# Shaping a nanobody against an oxygenase ferredoxin

Our starting design is a 121-residue nanobody set against the ferredoxin subunit of a non-heme iron oxygenase. Every structure and binding change here is a computational prediction rather than an experimental observation.

Target: MQWHFVAILEDIEEDDVMRVNVENIPIAIYRLSEGCFATHDICTHAYACLSDGYIENDTVECPLHQGIFHIPTGRPVSGPVSEPLTTYPVKLEGGKVYVGLE

Starting nanobody: ELQLVESGGGLVQAGGSLTVSCAASGFTFDFLLSGWSRQAPGKERELVAGIESNGNTYYADTVKGRFTISRDNAKNTLYLQMNSLKPEDTAMYYCARMEYNPLNNKIEVYWGQGTQVTVSG

Co-folded model of the target and the binder:
């Protein structure tokens, strides 16, 4: 497990998402009331980015095909594809956001 | 010029097979994800299959087990092998490529013009 610094927490609005790219992996970083989470940014329902999507509580809706995913787990909630999003560990240290990559 | 050019579409009987290809040219950066979407008349464009730069593949549930995505990096070409074709597979098939552009820190999506696949019978 290698930890990568990706963002300052205060640069991410509450109930919002920020796109980062780590080693050619596009990752969406979500700041929710229950904590920070990370998923692969590419929607498995469409050629679209979840960081351009809509946050509702702990779900994100893909902007192109209305596919909905549960952010903490990556599990698809609705949509034509059953493949989950890859999730990544997140840790916060001193107001900094880190993502864990294998 | 950045170009994605699909080819290999055509008319095929139900139960038959067809390979479509997508040649990419002019791209400077590595892709993040590339693959295929399709659009049937009167319907929205839907993802068919995708392949990430690391080799991971994705398939729509409607094509799993029948379609196989692959790539030839030396030719910068993406393939979709379609087997056991059904009339409902009739659609315009579009190639897509997603890239990270480090010069402007953006993810960009490029589309081809499409190749028609028609499955009769």
């Amino acid at each position: 497990m290698q930890w990568h610094f990706v963002a300052i927490l205060e640069d991410i609005e509450e109930d919002d998402v920020m796109r980062v790219n780590v080693e050619n992996i596009p990752i969406a970083i979500y700041r929710l009331s229950e904590g920070c989470f990370a998923t692969h940014d590419i929607c498995t329902h469409a050629y679209a980015c979840l960081s351009d999507g809509y946050i509702e509580n702990d779900t994100v809706e893909c902007p192109l095909h209305q596919g909905i995913f549960h952010i903490p787990t990556g599990r698809p909630v609705s949509g034509p594809v059953s493949e989950p999003l890859t999730t990544y560990p997140v840790k916060l240290e001193g107001g900094k956001v880190y993502v864990g990559l294998e | 010029e950045l170009q994605l050019v699909e080819s290999g579409g055509g008319l095929v009987q139900a139960g038959g097979s067809l390979t479509v290809s997508c040649a990419a040219s002019g791209f400077t950066f590595d892709f993040l994800l590339s693959g295929w979407s399709r659009q049937a008349p009167g319907k929205e464009r839907e993802l068919v299959a995708g392949i990430e730069s690391n080799g991971n593949t994705y398939y729509a549930d409607t094509v799993k087990g029948r379609f196989t995505i692959s790539r030839d990096n030396a030719k910068n070409t993406l393939y979709l092998q379609m087997n056991s074709l059904k009339p409902e597979d009739t659609a315009m098939y579009y190639c897509a490529r997603m890239e990270y552009n480090p010069l402007n820190n953006k993810i960009e999506v490029y589309w081809g013009q499409g190749t028609q696949v028609t499955v009769s019978g």

Numbering runs sequentially along each chain, not by an antibody scheme, and residues are the binder's unless marked as the target's.

The nanobody gathers around target Tyr47. Leu33 in CDR1, Ala96 and Met98 in CDR3, and framework Leu47 and Trp111 pack against it, while the backbones of Trp36 and Ala49 hydrogen-bond to it. Elsewhere, Lys64 forms a salt bridge with target Glu83. Each mutant is built from, and compared with, the best design so far: the incumbent.

## Mutant 1

Does changing tyrosine 100 to tryptophan compromise binding relative to the starting design?

Result: Yes, it compromises predicted binding. Tyr100 in CDR3 rests against target Asn21. With tryptophan, no reliable pose emerges, so the larger ring may be awkward to accommodate in this setting.

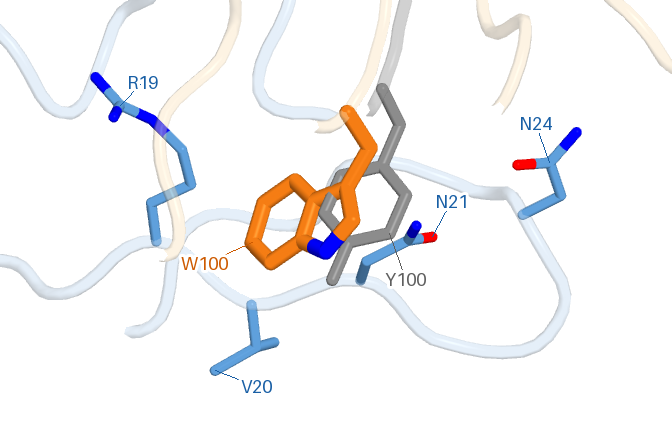
Tyrosine 100 (old side chain, gray) to tryptophan (new, orange), with target Arg19, Val20, Asn21 and Asn24 in blue. Throughout, dashed lines are the polar contacts of just the one model drawn; the discussion ignores those that don't recur across predictions.

## Mutant 2

Should we expect a boost from leucine 32 to valine, glutamate 52 to threonine and valine 109 to proline?

Result: No, expect a decline. Leu32 lies against target Asn24 and Pro26, Glu52 hydrogen-bonds to target His40, and Val109 grazes target Tyr47. The mutant's placement is uncertain, and we cannot single out a culprit.

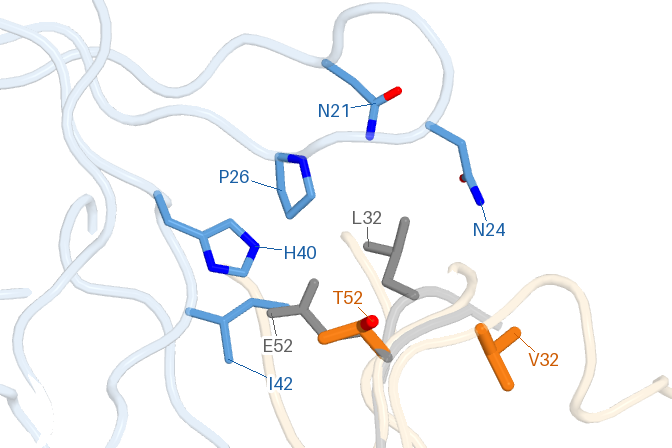
Leucine 32 to valine and glutamate 52 to threonine, overlaid on the earlier pose, with target Asn24, Pro26 and His40.

## Mutant 3

Does asparagine 54 to tyrosine hurt binding?

Result: Yes, it is predicted to hurt. Asn54 in CDR2 has no lasting target contact, and the mutant cannot be placed reliably, so the contacts offer no explanation.

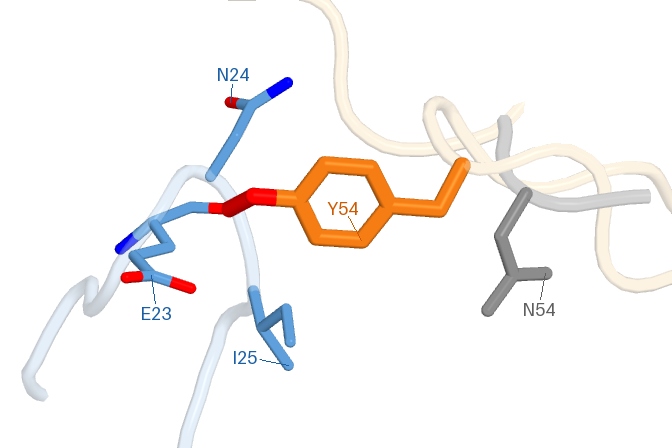
Asparagine 54 to tyrosine, with target Glu23, Asn24 and Ile25.

## Mutant 4

Does pairing leucine 32 to valine with asparagine 54 to tyrosine compromise binding?

Result: No, it is a predicted improvement, and both substitutions carry forward. Val32 keeps leucine's contact with target Pro26 but drops target Asn24, while Tyr54 gains packing against target Ile25. Since Tyr54 loses on its own, the shorter valine may let its ring settle on this hydrophobic side chain.

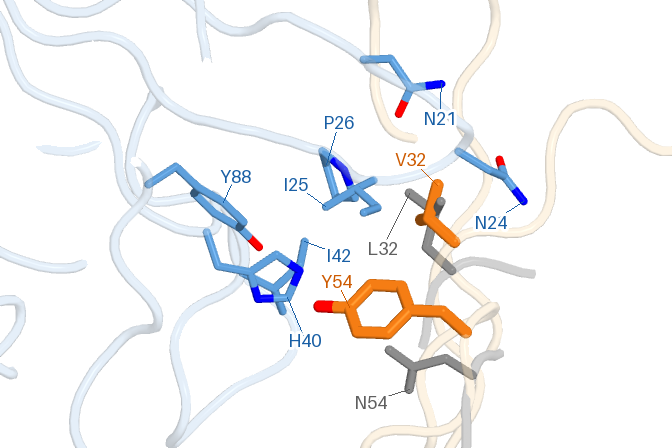
Leucine 32 to valine and asparagine 54 to tyrosine, with target Asn24, Ile25 and Pro26.

## Mutant 5

Should we expect leucine 33 to asparagine to boost binding?

Result: No, expect a steep decline. Leu33 presses against target Tyr47, and the mutant has no dependable pose. A polar amide is probably a poor replacement for hydrocarbon beside that ring.

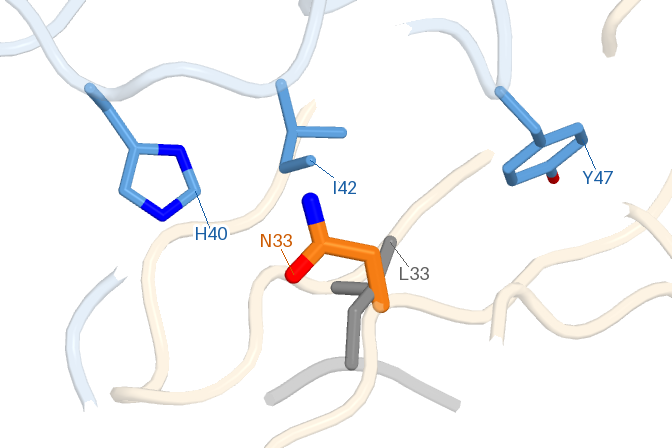
Leucine 33 to asparagine, with target His40, Ile42 and Tyr47.

## Mutant 6

Do tyrosine 54 to serine, tyrosine 100 to phenylalanine and asparagine 105 to glutamine hurt binding?

Result: Yes, predicted binding suffers badly. Tyr54 meets target Ile25, Tyr100 meets target Asn21, and the Asn105 backbone hydrogen-bonds to target Arg19. With the new arrangement unresolved, disturbing any of these could be responsible.

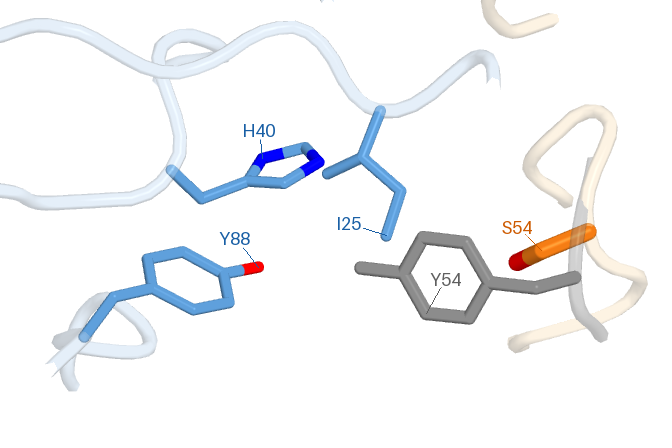
Tyrosine 54 to serine, with target Ile25, His40 and Tyr88.

## Mutant 7

Does lysine 106 to glutamine compromise binding relative to the incumbent?

Result: No, it is a large predicted improvement, giving a new incumbent. Both side chains only brush target Arg19, although Leu33 regains packing against target Ile42. Removing a positive charge near arginine plausibly relieves repulsion, which needs no close contact.

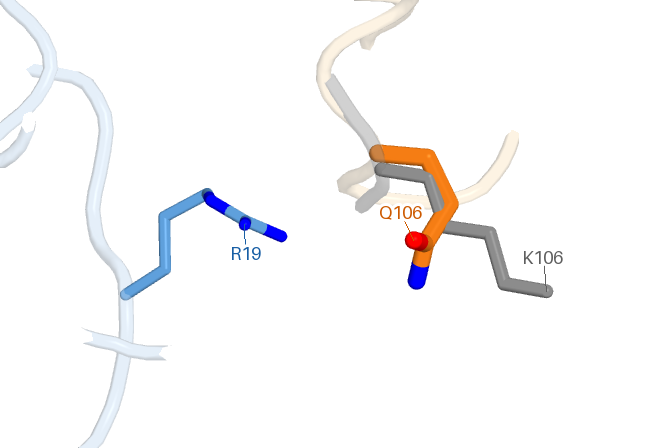
Lysine 106 to glutamine, with target Arg19.

## Mutant 8

Should we expect a boost from aspartate 30 to lysine, leucine 33 to aspartate and asparagine 105 to glutamate?

Result: No, expect a sharp fall. Position 30 loses its faint touch on target Asn24, and position 105 its hydrogen bonds to target Arg19. Asp33 keeps target Ile42 and hydrogen-bonds to target His40, but leaves target Tyr47, as do the Trp36 and Ala49 backbone bonds. New hydrogen bonds from Glu52 and Tyr54 apparently cannot repay these losses.

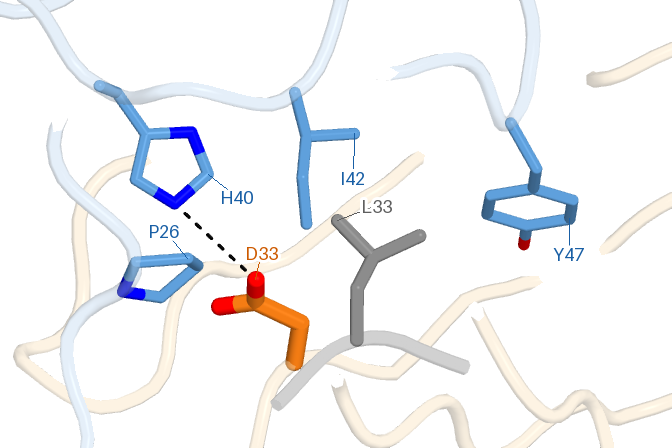
Leucine 33 to aspartate, with target His40, Ile42 and Tyr47.

## Mutant 9

Do glutamate 52 to aspartate, tyrosine 58 to lysine and tyrosine 100 to tryptophan hurt binding?

Result: No, predicted binding is essentially unchanged, and the incumbent stays. Trp100 keeps target Arg19 and Asn21 and adds target Val20 and Pro26. However, the shorter Asp52 loses target His40, and Lys58 only skims target Thr44, where tyrosine packs. Gains and losses may cancel.

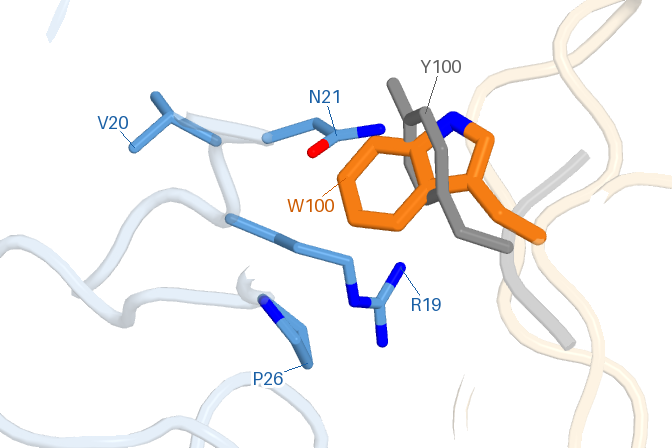
Tyrosine 100 to tryptophan, with target Arg19, Val20, Asn21 and Pro26.

## Mutant 10

Do glutamate 99 to aspartate and tyrosine 100 to tryptophan compromise binding?

Result: Yes, severely, according to the prediction. Glu99 has no stable target partner, whereas Tyr100 lies against target Arg19 and Asn21. That makes the ring the likelier suspect, but there is no trustworthy pose to check.

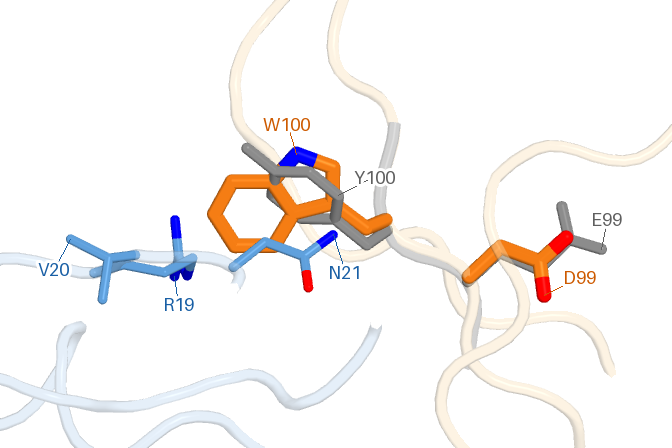
Tyrosine 100 to tryptophan and glutamate 99 to aspartate, with target Arg19, Val20 and Asn21.

## Mutant 11

Should we expect tyrosine 100 to tryptophan alone to boost this incumbent's binding?

Result: No, expect a large decline. Tyrosine's packing against target Arg19 and Asn21 gives way to an uncertain placement. The tolerance for tryptophan in mutant 9 therefore seems to depend on its companion substitutions.

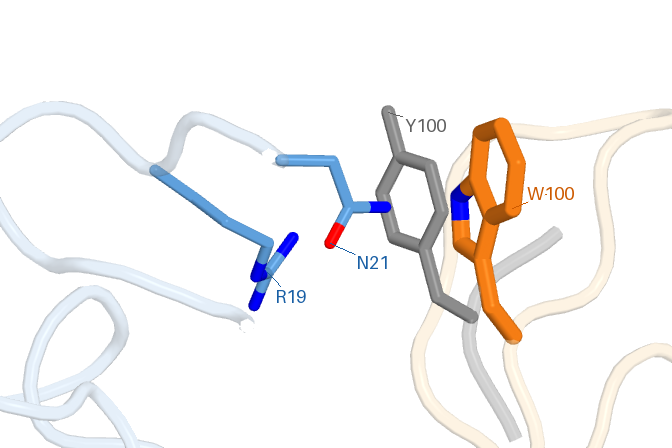
Tyrosine 100 to tryptophan, with target Arg19 and Asn21.

## Mutant 12

Do tyrosine 58 to lysine, glutamate 99 to aspartate and tyrosine 100 to tryptophan hurt binding?

Result: Yes, they greatly hurt modelled binding. The tyrosines that meet target Thr44, Arg19 and Asn21 are gone, and no convincing pose appears. Adding Lys58 does not rescue the pair from mutant 10.

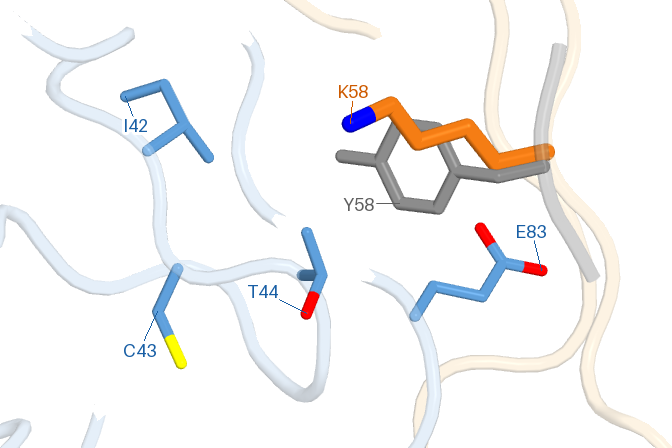
Tyrosine 58 to lysine, with target Ile42, Cys43, Thr44 and Glu83.

## Mutant 13

Do glycine 35 to phenylalanine and asparagine 105 to tyrosine compromise binding?

Result: Yes, predicted binding drops heavily. Gly35 lightly touches target Tyr47, and Asn105 hydrogen-bonds with target Arg19. Bulky rings could crowd the first site or disrupt the second, though the mutant's geometry is too doubtful to tell.

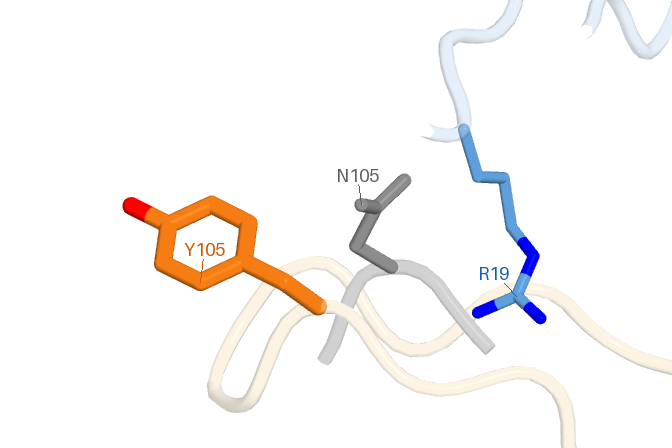
Asparagine 105 to tyrosine, with target Arg19.

## Mutant 14

Should we expect a boost from glutamate 52 to alanine and tyrosine 54 to phenylalanine?

Result: No, expect much weaker binding. In the incumbent, Glu52 leans on target His40, while Tyr54 packs against target Glu23 and Ile25 and hydrogen-bonds to that glutamate's backbone. The mutant lacks a clear pose; losing the hydroxyl, the reach of Glu52, or both may be why.

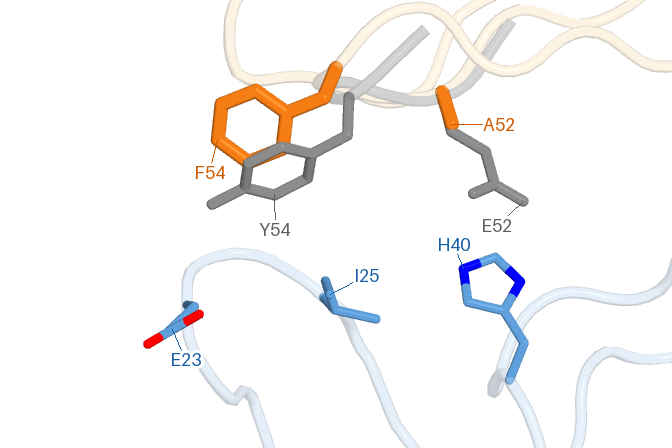
Tyrosine 54 to phenylalanine and glutamate 52 to alanine, overlaid on the earlier pose, with target Glu23, Ile25 and His40.

## Mutant 15

Do phenylalanine 29 to glycine, tyrosine 58 to lysine and leucine 103 to valine hurt binding?

Result: No, they are predicted to help greatly, and all three join the incumbent. Position 58 trades packing against target Thr44 for a hydrogen bond to target His40. Gly35 and Glu44 gain hydrogen bonds to target Tyr47 and His65 respectively, while Glu52 leaves target His40 and Ile107 leaves target Pro26. Positions 29 and 103 make no lasting contact before or after, but might alter loop shape, so the credit stays shared.

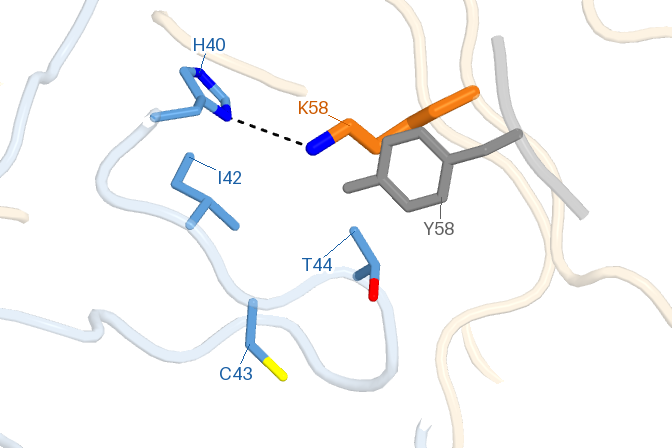
Tyrosine 58 to lysine, with target His40, Ile42, Cys43 and Thr44.

## Mutant 16

Do valine 32 to phenylalanine and asparagine 105 to tryptophan compromise binding?

Result: Yes, the computed loss is large. Phe32 keeps target Asn24 and Pro26 and adds target Asn21, but Trp105 abandons the hydrogen bonds with target Arg19. Backbone bonds from Phe31 to target Asn24 and from Leu47 to target His45 also vanish, suggesting that the added bulk disturbs the fit.

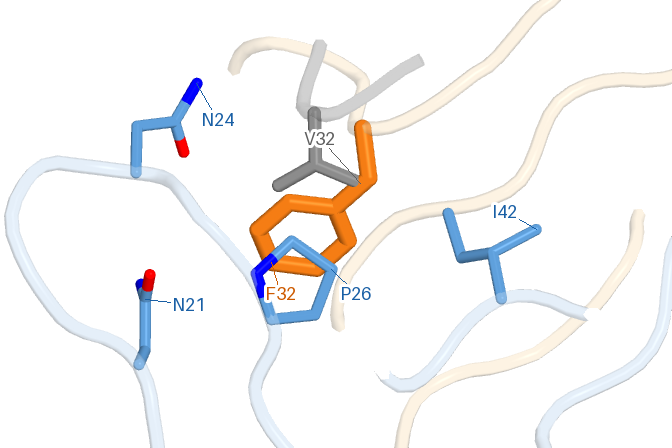
Valine 32 to phenylalanine, with target Asn21, Asn24 and Pro26.

## Mutant 17

Should we expect a boost from methionine 98 to isoleucine, tyrosine 100 to glutamine and valine 109 to histidine?

Result: No, expect a major decline. Met98 fits against target Ile42, Tyr47 and Ala48, Tyr100 meets target Asn21, and Val109 grazes target Tyr47. No credible pose results; branching at 98 or the polar replacements could each spoil packing.

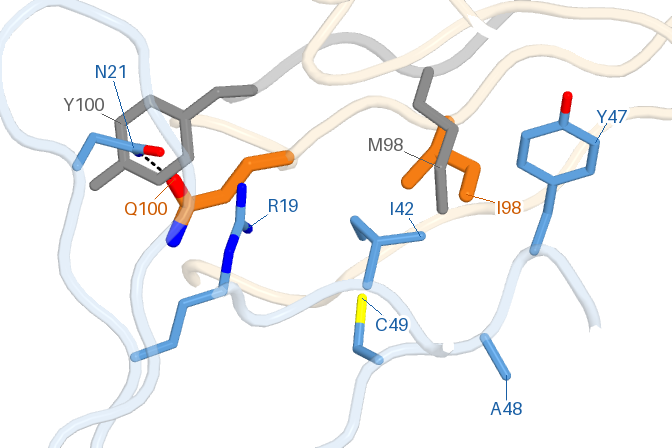
Methionine 98 to isoleucine and tyrosine 100 to glutamine, with target Asn21, Ile42, Tyr47 and Ala48.

## What does this target want?

The best design is mutant 15, predicted to bind far better than the start. It carries Gly29, Val32, Tyr54, Lys58, Val103 and Gln106, and its interface is modelled with confidence.

Final nanobody: ELQLVESGGGLVQAGGSLTVSCAASGFTGDFVLSGWSRQAPGKERELVAGIESYGNTKYADTVKGRFTISRDNAKNTLYLQMNSLKPEDTAMYYCARMEYNPVNNQIEVYWGQGTQVTVSG

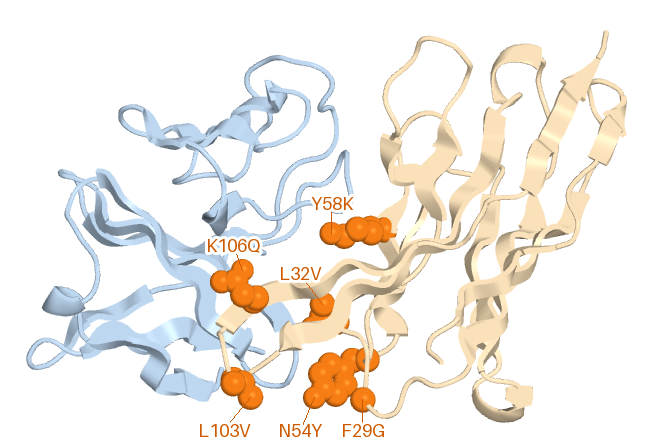
The final complex, with the target pale blue, the binder pale orange and side chains that differ from the start as orange spheres.

The predictions favor a hydrophobic cradle for target Tyr47, built from Leu33, Leu47, Ala96, Met98 and Trp111, with backbone hydrogen bonds from Gly35, Trp36 and Ala49. Around it, they favor compact Val32 paired with Tyr54 along target residues 23 to 26, tyrosine at 100 against target Asn21, and hydrogen-bonding Asn105 with neutral Gln106 near target Arg19. Lys64 keeps its salt bridge to target Glu83. Lys58 reaches target His40, but is favored only alongside Gly29 and Val103.

They disfavor polar side chains at 33, lysine at 106, and tryptophan introduced alone at 100. Every mutant replacing Asn105 also fares much worse, though always with other substitutions present. Above all, they favor judging a side chain in context, since Tyr54 loses alone and wins with Val32.